# Shaping a minibinder against YajD

The target is YajD, a putative HNH nuclease from Bacillota.

Target sequence: MARHPEVYKNKQWEPARQFVIIRANGLCEECHAKGIIKPGKEVDHIIELTDANKHDWNIAYNPENLQYLCTDCHNHKSGRSTGLQDFLIPPISQEGS

The binder is a helical miniprotein of 83 residues.

Starting sequence: MSPRQERVGLRFMRAGWMAYGDVERYKDSGEGRRIRRRAAREVRRYAREALELFRRERAEKLVRFVEKTRSDFLEDVEELDAQ

Structure prediction before any mutation:
Amino acid sequence: MARHPEVYKNKQWEPARQFVIIRANGLCEECHAKGIIKPGKEVDHIIELTDANKHDWNIAYNPENLQYLCTDCHNHKSGRSTGLQDFLIPPISQEGS
Amino acid sequence: MSPRQERVGLRFMRAGWMAYGDVERYKDSGEGRRIRRRAAREVRRYAREALELFRRERAEKLVRFVEKTRSDFLEDVEELDAQ
Repeated sequence: MARHPEVYKNKQWEPARQFVIIRANGLCEECHAKGIIKPGKEVDHIIELTDANKHDWNIAYNPENLQYLCTDCHNHKSGRSTGLQDFLIPPISQEGS
Repeated sequence: MSPRQERVGLRFMRAGWMAYGDVERYKDSGEGRRIRRRAAREVRRYAREALELFRRERAEKLVRFVEKTRSDFLEDVEELDAQ
């Protein structure tokens, strides 16, 4: 379920979203930066929306704060890693410093 | 998309977003109709500049993007003017 659903319902969203997908040539921009060709699925905010910043168009709709991501990259960024958590057995207690 | 295409596209979108803001801010003022007309002129100007570049560079997805988005911006601006 999308956080801040009003941002995505405003008429500014669709032009910004389409522009970013065209910029990305349909590909996940994080994968592409790593040399991996993978289709994007969602346009996501680089600086996350908050109640305080969601009314700032430079945060909510500026393509420089938007990126087109595949599901895996989106989930990793949002903390919903689909498999990375399983591979990175938590060493948190060893970082005790 | 080249850096120039990105800048031109962004300037066009910003003109539309500023038009939305101006229309909303002044919808009940005595200057509202004049502000809305100016906003529409700015949207058309930046769209024309963007189309000129994108057509010359044969960026057909960007051309269609500007044509659709210009229509949406102007419809929204003109809808408020008709109220």

The site on the target combines a largely nonpolar helical patch, Pro15, Phe19 and Ile22, with the aromatic residues Trp57 and Tyr61 and the loop residue Pro63. Polar residues such as Lys11, Gln12 and Arg23 also take part. The binder meets this surface with its N-terminus, helix 1 and helix 3.

Every structure and binding outcome here is computed, not measured. Each candidate is built from, and compared with, the best design so far, called the template. Edits always refer to the binder.

## 1. R14H

Binder Arg14, in helix 1, only grazes target Asn58 and Asn62. Modelled in complex with the target, the R14H variant seems a stronger binder and becomes the template.

His14 rests against target Trp57, and binder Trp17 gains a hydrogen bond to the backbone of target Gln12. Ring-to-ring packing and this bond plausibly outweigh the packing lost at target Pro63 and Lys11.

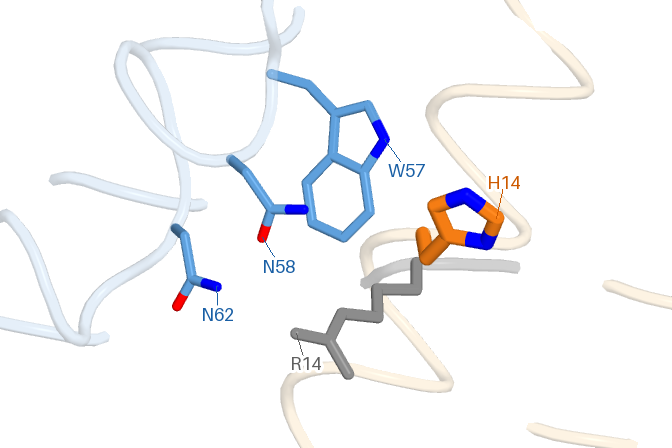
R14H, with the old side chain gray, the new one orange, and target Trp57, Asn58 and Asn62 blue. In every panel, a dashed line is a polar contact in that particular model; only those that persist from model to model count as bonds in the text.

## 2. S2M+H14W+W17T+T69D

Binder Ser2 has no regular partner, His14 meets target Trp57, Trp17 covers target Gln12, Trp57 and Tyr61, and Thr69 touches target Pro15. Predicted binding strength is far lower than for the template.

Trp14 reaches target Trp57 and Pro91. Thr17 hydrogen-bonds to target Trp57 but loses Tyr61 and the Gln12 backbone bond, while Asp69 puts a charge against nonpolar target Pro15. Either of these two edits could be costly, but neither is isolated.

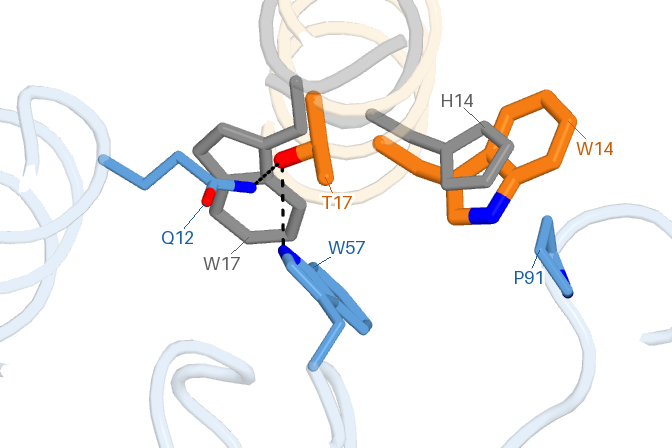
W17T and H14W with target Gln12, Trp57 and Pro91, the old binder overlaid on the new pose.

## 3. G9V+L62N+F73A+D76E

Binder Gly9 skims target Phe19. In helix 3, Leu62 lies against target Phe19 and Ile22, Phe73 meets target Pro15, and Asp76 forms a salt bridge with target Lys11. In short, much worse binding is expected.

No reliable bound arrangement emerges. Possibly polar asparagine suits the hydrophobic patch poorly, or valine crowds target Phe19.

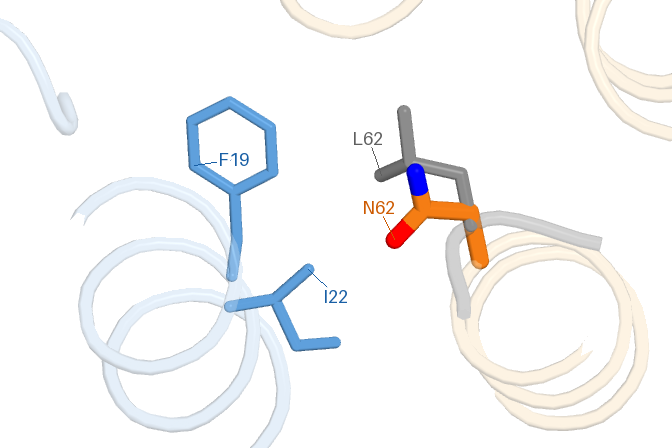
L62N beside target Phe19 and Ile22.

## 4. E6V+L10P+M13L+L62V

Binder Glu6 brushes target Phe19 and Arg23, and Leu10 meets target Asn62. Met13 covers target Pro15, Phe19 and Pro63, and Leu62 covers target Phe19 and Ile22. The computed effect on binding is strongly unfavorable.

The complex is too uncertain to assign contacts. Proline is a natural suspect, since it cannot donate the backbone hydrogen bond that helix 1 needs, although the other edits also reshape the binding face.

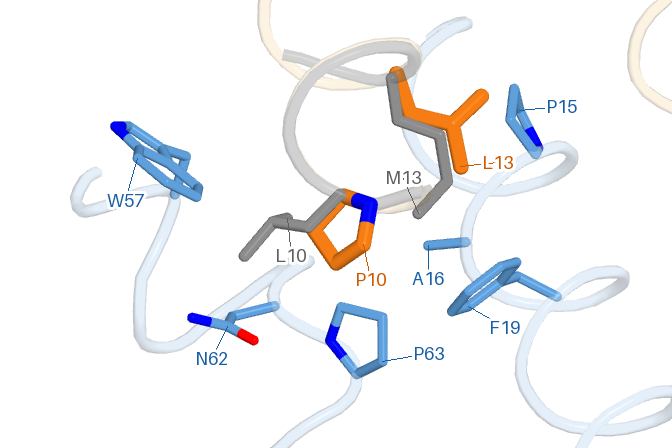
M13L and L10P, overlaid on the template's pose, with target residues including Pro15, Phe19, Asn62 and Pro63.

## 5. M1L+P3A+F65S+T69A

Binder Met1 lies across target Phe19, Ile22 and Arg23, while Pro3 makes no lasting contact. Phe65 covers target Pro15, Gln18, Phe19 and Ile22, and Thr69 adjoins the same proline. As modelled, this variant appears to be a far weaker binder.

It has no dependable placement on the target. Replacing the large ring of Phe65 with a small polar serine probably removes important hydrophobic packing.

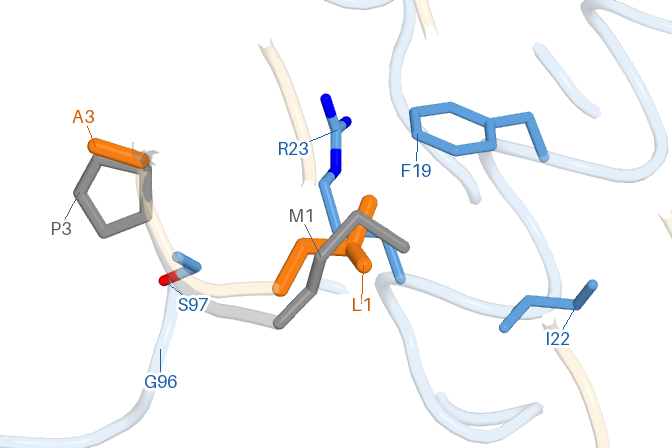
M1L and P3A, overlaid on the template's pose, with target residues including Phe19, Ile22 and Arg23.

## 6. Y20R

Binder Tyr20, in helix 1, leans on target Lys11. Computed binding strength seems far below the template's.

Arg20 still touches that lysine, so like charges may repel in this setting. Binder Leu10 gains contacts, but Phe73 leaves target Pro15, and hydrogen bonds disappear from Trp17 to target Gln12 and from binder Lys61 to target Asn25.

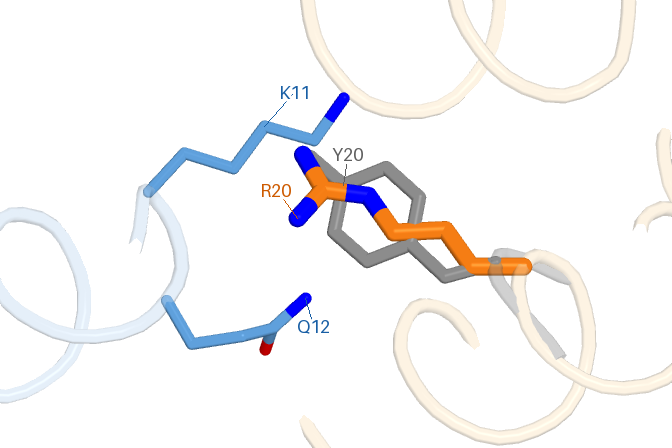
Y20R with target Lys11 and Gln12, the old binder overlaid on the new pose.

## 7. G21H

Binder Gly21, in helix 1, has no consistent target contact. In brief, the prediction is worse binding.

His21 finds no partner either. Binder Leu10 gains target Pro63, but Trp17 and Lys61 lose their hydrogen bonds to the target. The added bulk may disturb this template's nearby Trp17 without offering a contact in return.

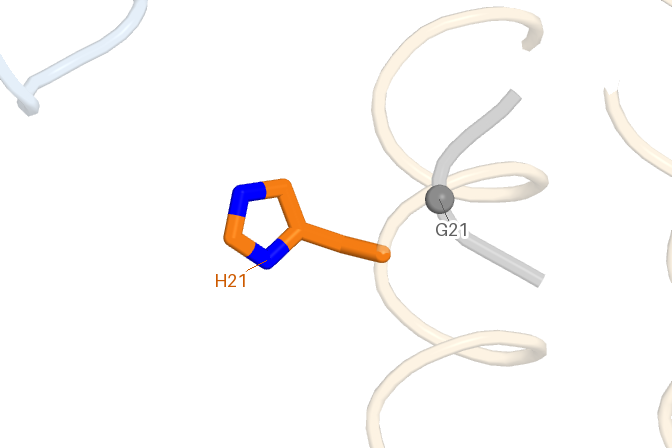
G21H, with no target residue close enough to draw.

## 8. M1L+L10Q+H14N+F65Y

Binder Met1 and Phe65 share the patch around target Phe19 and Ile22, Leu10 touches target Asn62, and His14 meets target Trp57. The predicted effect on binding is heavily unfavorable.

No trustworthy pose is available to explain this. Glutamine and asparagine may pack less well than the residues they replace, and the hydroxyl of Tyr65 could be costly to bury.

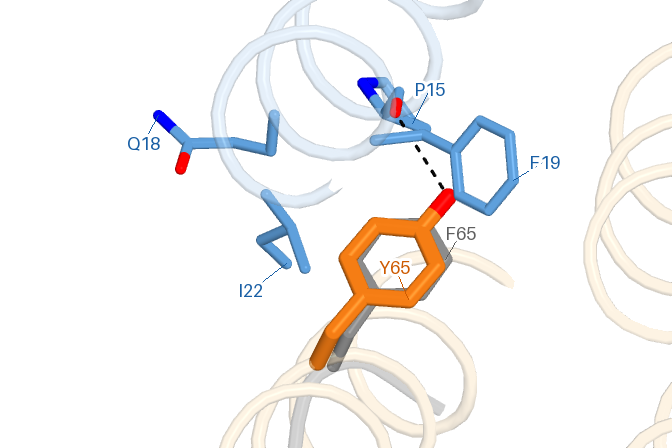
F65Y with target Pro15, Gln18, Phe19 and Ile22.

## 9. M1I

The binder's N-terminal Met1 contacts target Phe19, Ile22 and Arg23. In the modelled complex, M1I looks like a weaker binder.

Ile1 touches the same residues, so the contacts do not explain the loss. Flexible methionine may simply fit better than branched isoleucine.

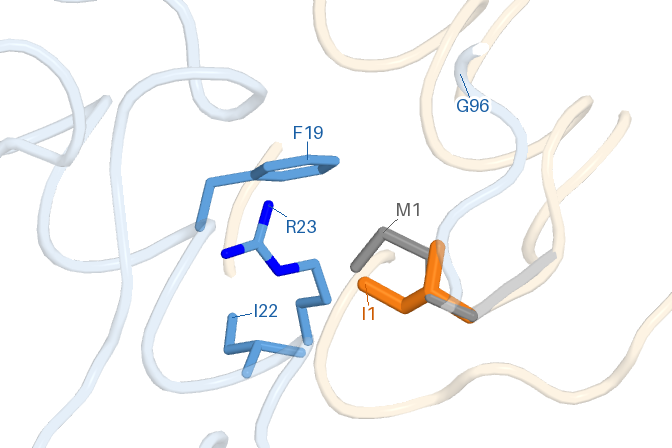
M1I with target Phe19, Ile22, Arg23 and Gly96.

## 10. P3N

Binder Pro3 sits at the start of helix 1, without a stable target contact. Predicted binding strength for P3N is lower than for the template.

Asn3 gains no contact, and the interface offers no explanation. Proline may help set the beginning of the helix.

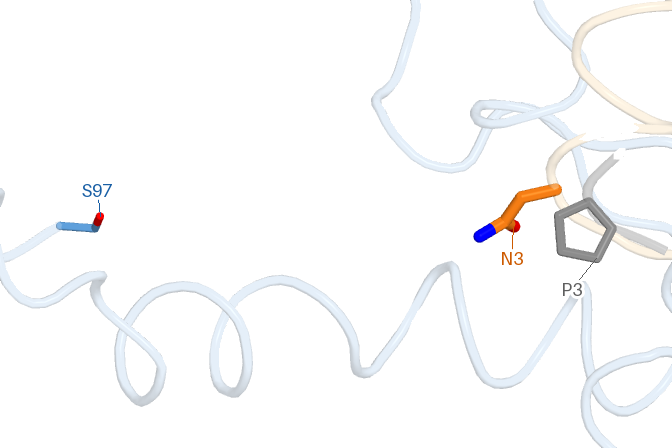
P3N with target Ser97.

## 11. Q5G+E6D+G9Q+F65M

Binder Gln5, Glu6 and Gly9 lightly touch target Phe19, with Glu6 also near target Arg23. Phe65 covers the patch from target Pro15 to Ile22. Put simply, binding is predicted to be much worse.

The bound position is uncertain. Glycine and aspartate could destabilize helix 1, Gln9 could crowd target Phe19, and Met65 lacks a broad ring, but these effects cannot be separated.

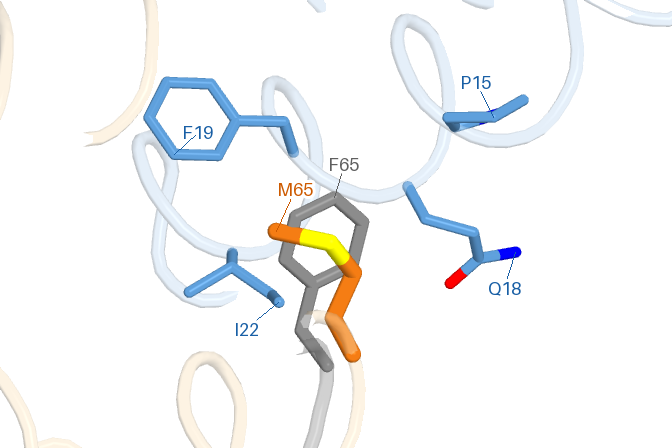
F65M, overlaid on the template's pose, with target Pro15, Gln18, Phe19 and Ile22.

## 12. E6F+H14R+W17M+F65L

Binder Glu6 grazes target Phe19 and Arg23, and His14 meets target Trp57. Trp17 engages target Gln12, Trp57 and Tyr61, while Phe65 covers the nonpolar patch. The computed effect on binding is about neutral, and the template stays.

Arg14, Met17 and Leu65 keep their predecessors' packing partners, though the bond to target Gln12 is lost. Phe6 settles against target Phe19, Arg23 and Glu64. Nonaromatic hydrophobic residues therefore seem workable at 17 and 65, although gains may be masking losses.

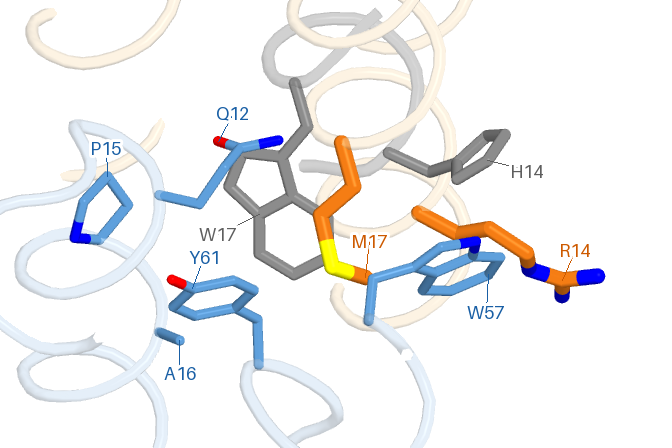
W17M and H14R with target Gln12, Pro15, Ala16, Trp57 and Tyr61.

## 13. H14K+W17M+Y20R+R70M

Binder His14 and Trp17 share target Trp57, with Trp17 also reaching target Gln12 and Tyr61. Tyr20 meets target Lys11, and Arg70 has no regular partner. Modelled with the target, this candidate seems a weaker binder.

Lys14 scarcely reaches target Trp57, Met17 keeps target Gln12 and Trp57 but misses Tyr61, and Arg20 touches only target Lys11. Binder Thr69 and Phe73 both leave target Pro15. Thinner packing along both helices may account for the decline.

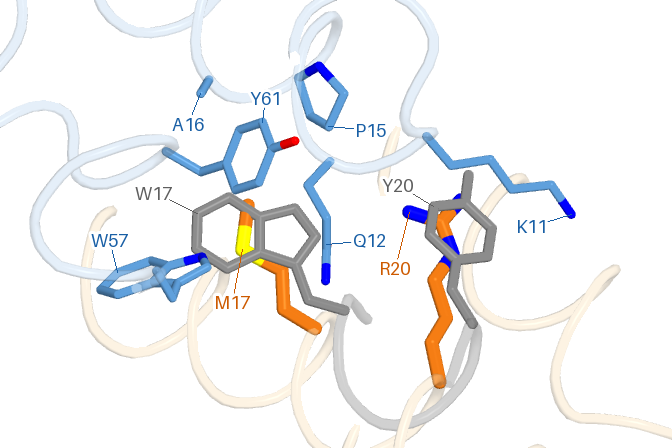
W17M and Y20R with target residues including Lys11, Gln12, Trp57 and Tyr61.

## 14. G16V+W17M+Y20R+G21H

These edits cluster in helix 1. Binder Gly16 and Gly21 make no lasting contacts, Trp17 engages target Gln12, Trp57 and Tyr61, and Tyr20 meets target Lys11. Predicted binding strength is higher than for the template, so all four edits are carried forward.

Met17 spreads across target Gln12, Trp57, Asn58, Tyr61 and Asn62. Arg20 lies along target Lys11, Gln12 and Trp57 and hydrogen-bonds to Gln12. His21 takes over from binder His14 against target Trp57, while Val16 just brushes target Gln12.

Y20R and G21H each lower predicted binding alone, so context matters. Replacing bulky tryptophan with flexible methionine may let both reach target Trp57. Yet candidate 13 also contains W17M+Y20R, so that pair is no guarantee, and credit belongs to the group.

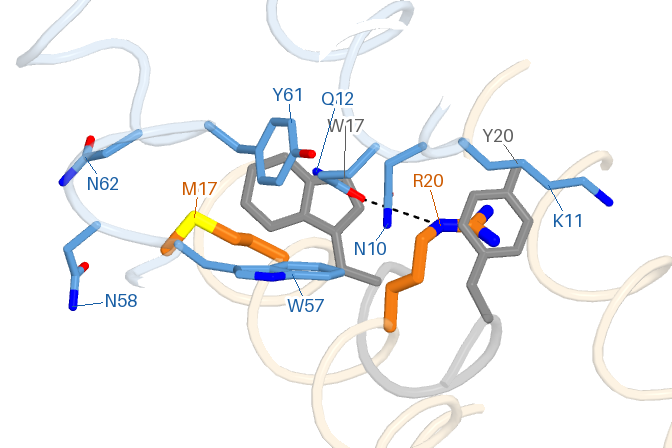
W17M and Y20R with target Asn10, Lys11, Gln12, Trp57, Asn58, Tyr61 and Asn62.

## 15. E6A

In the new template, binder Glu6 rests against target Arg23. In short, little change in binding is expected, and the edit is not kept.

Ala6 only skims target Phe19, and binder Leu10 loses its contact with that ring. The glutamate apparently contributes little.

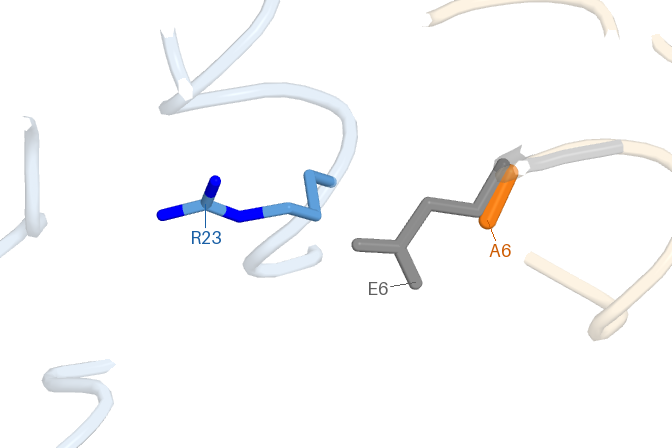
E6A beside target Arg23.

## 16. M17F+H21Y+F65L+D76M

Binder Met17 spans the region around target Trp57, which His21 also touches. Phe65 covers the nonpolar patch, and Asp76 forms a salt bridge with target Lys11. The predicted effect on binding is strongly unfavorable.

Phe17 retains only target Gln12 and Trp57, while Tyr21 and Met76 hold no stable contacts. Leu65 keeps its partners, as in candidate 12, so the likelier causes are reduced packing at 17 and 21 and the missing salt bridge.

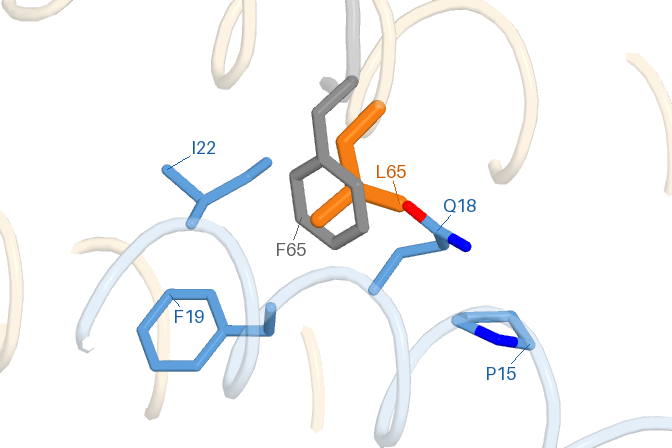
F65L with target Pro15, Gln18, Phe19 and Ile22.

## 17. E24F

Binder Glu24, in helix 1, hydrogen-bonds to target Asn10 and touches target Trp57. As modelled, E24F seems to bind about as well as the template, which is retained.

Phe24 keeps neither contact, suggesting that they add little. An exposed hydrogen bond often gains little over bonding to water.

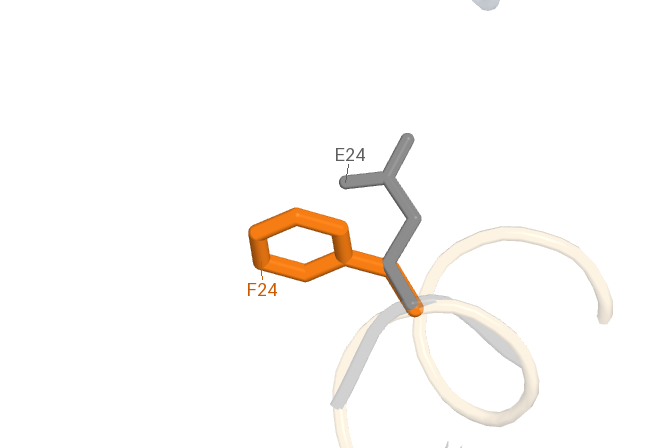
E24F, the old binder overlaid on the new pose, with no target residue close enough to draw.

## What this target wants from a binder

The best design is candidate 14, carrying R14H+G16V+W17M+Y20R+G21H. Its interface is confidently modelled, and its predicted binding is far better than that of the starting design.

Final sequence: MSPRQERVGLRFMHAVMMARHDVERYKDSGEGRRIRRRAAREVRRYAREALELFRRERAEKLVRFVEKTRSDFLEDVEELDAQ

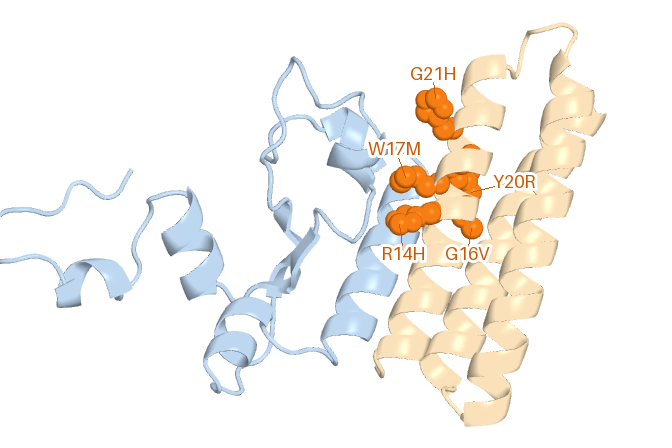
The final complex, with the target pale blue, the binder pale orange, and side chains that differ from the start as orange spheres.

The predictions favor hydrophobic cover over target Pro15, Phe19, Ile22 and Pro63, supplied by binder Met1, Leu10, Met13, Leu62 and Phe65. Methionine is preferred to isoleucine at position 1, and leucine can preserve the contacts at 65. Evidence for the other positions in this set comes only from combined edits.

Around target Gln12 and Trp57, they favor flexible Met17, long, hydrogen-bonding Arg20 and the compact ring of His21, introduced together with Val16. Binder His14 adds a hydrogen bond to target Asn62, and acidic Asp76 pairs with target Lys11. Binder positions 6 and 24 appear more forgiving.

The predictions argue against polar residues on the hydrophobic patch, proline within the body of helix 1, asparagine in place of binder Pro3, and introducing Arg20 or His21 without their accompanying edits.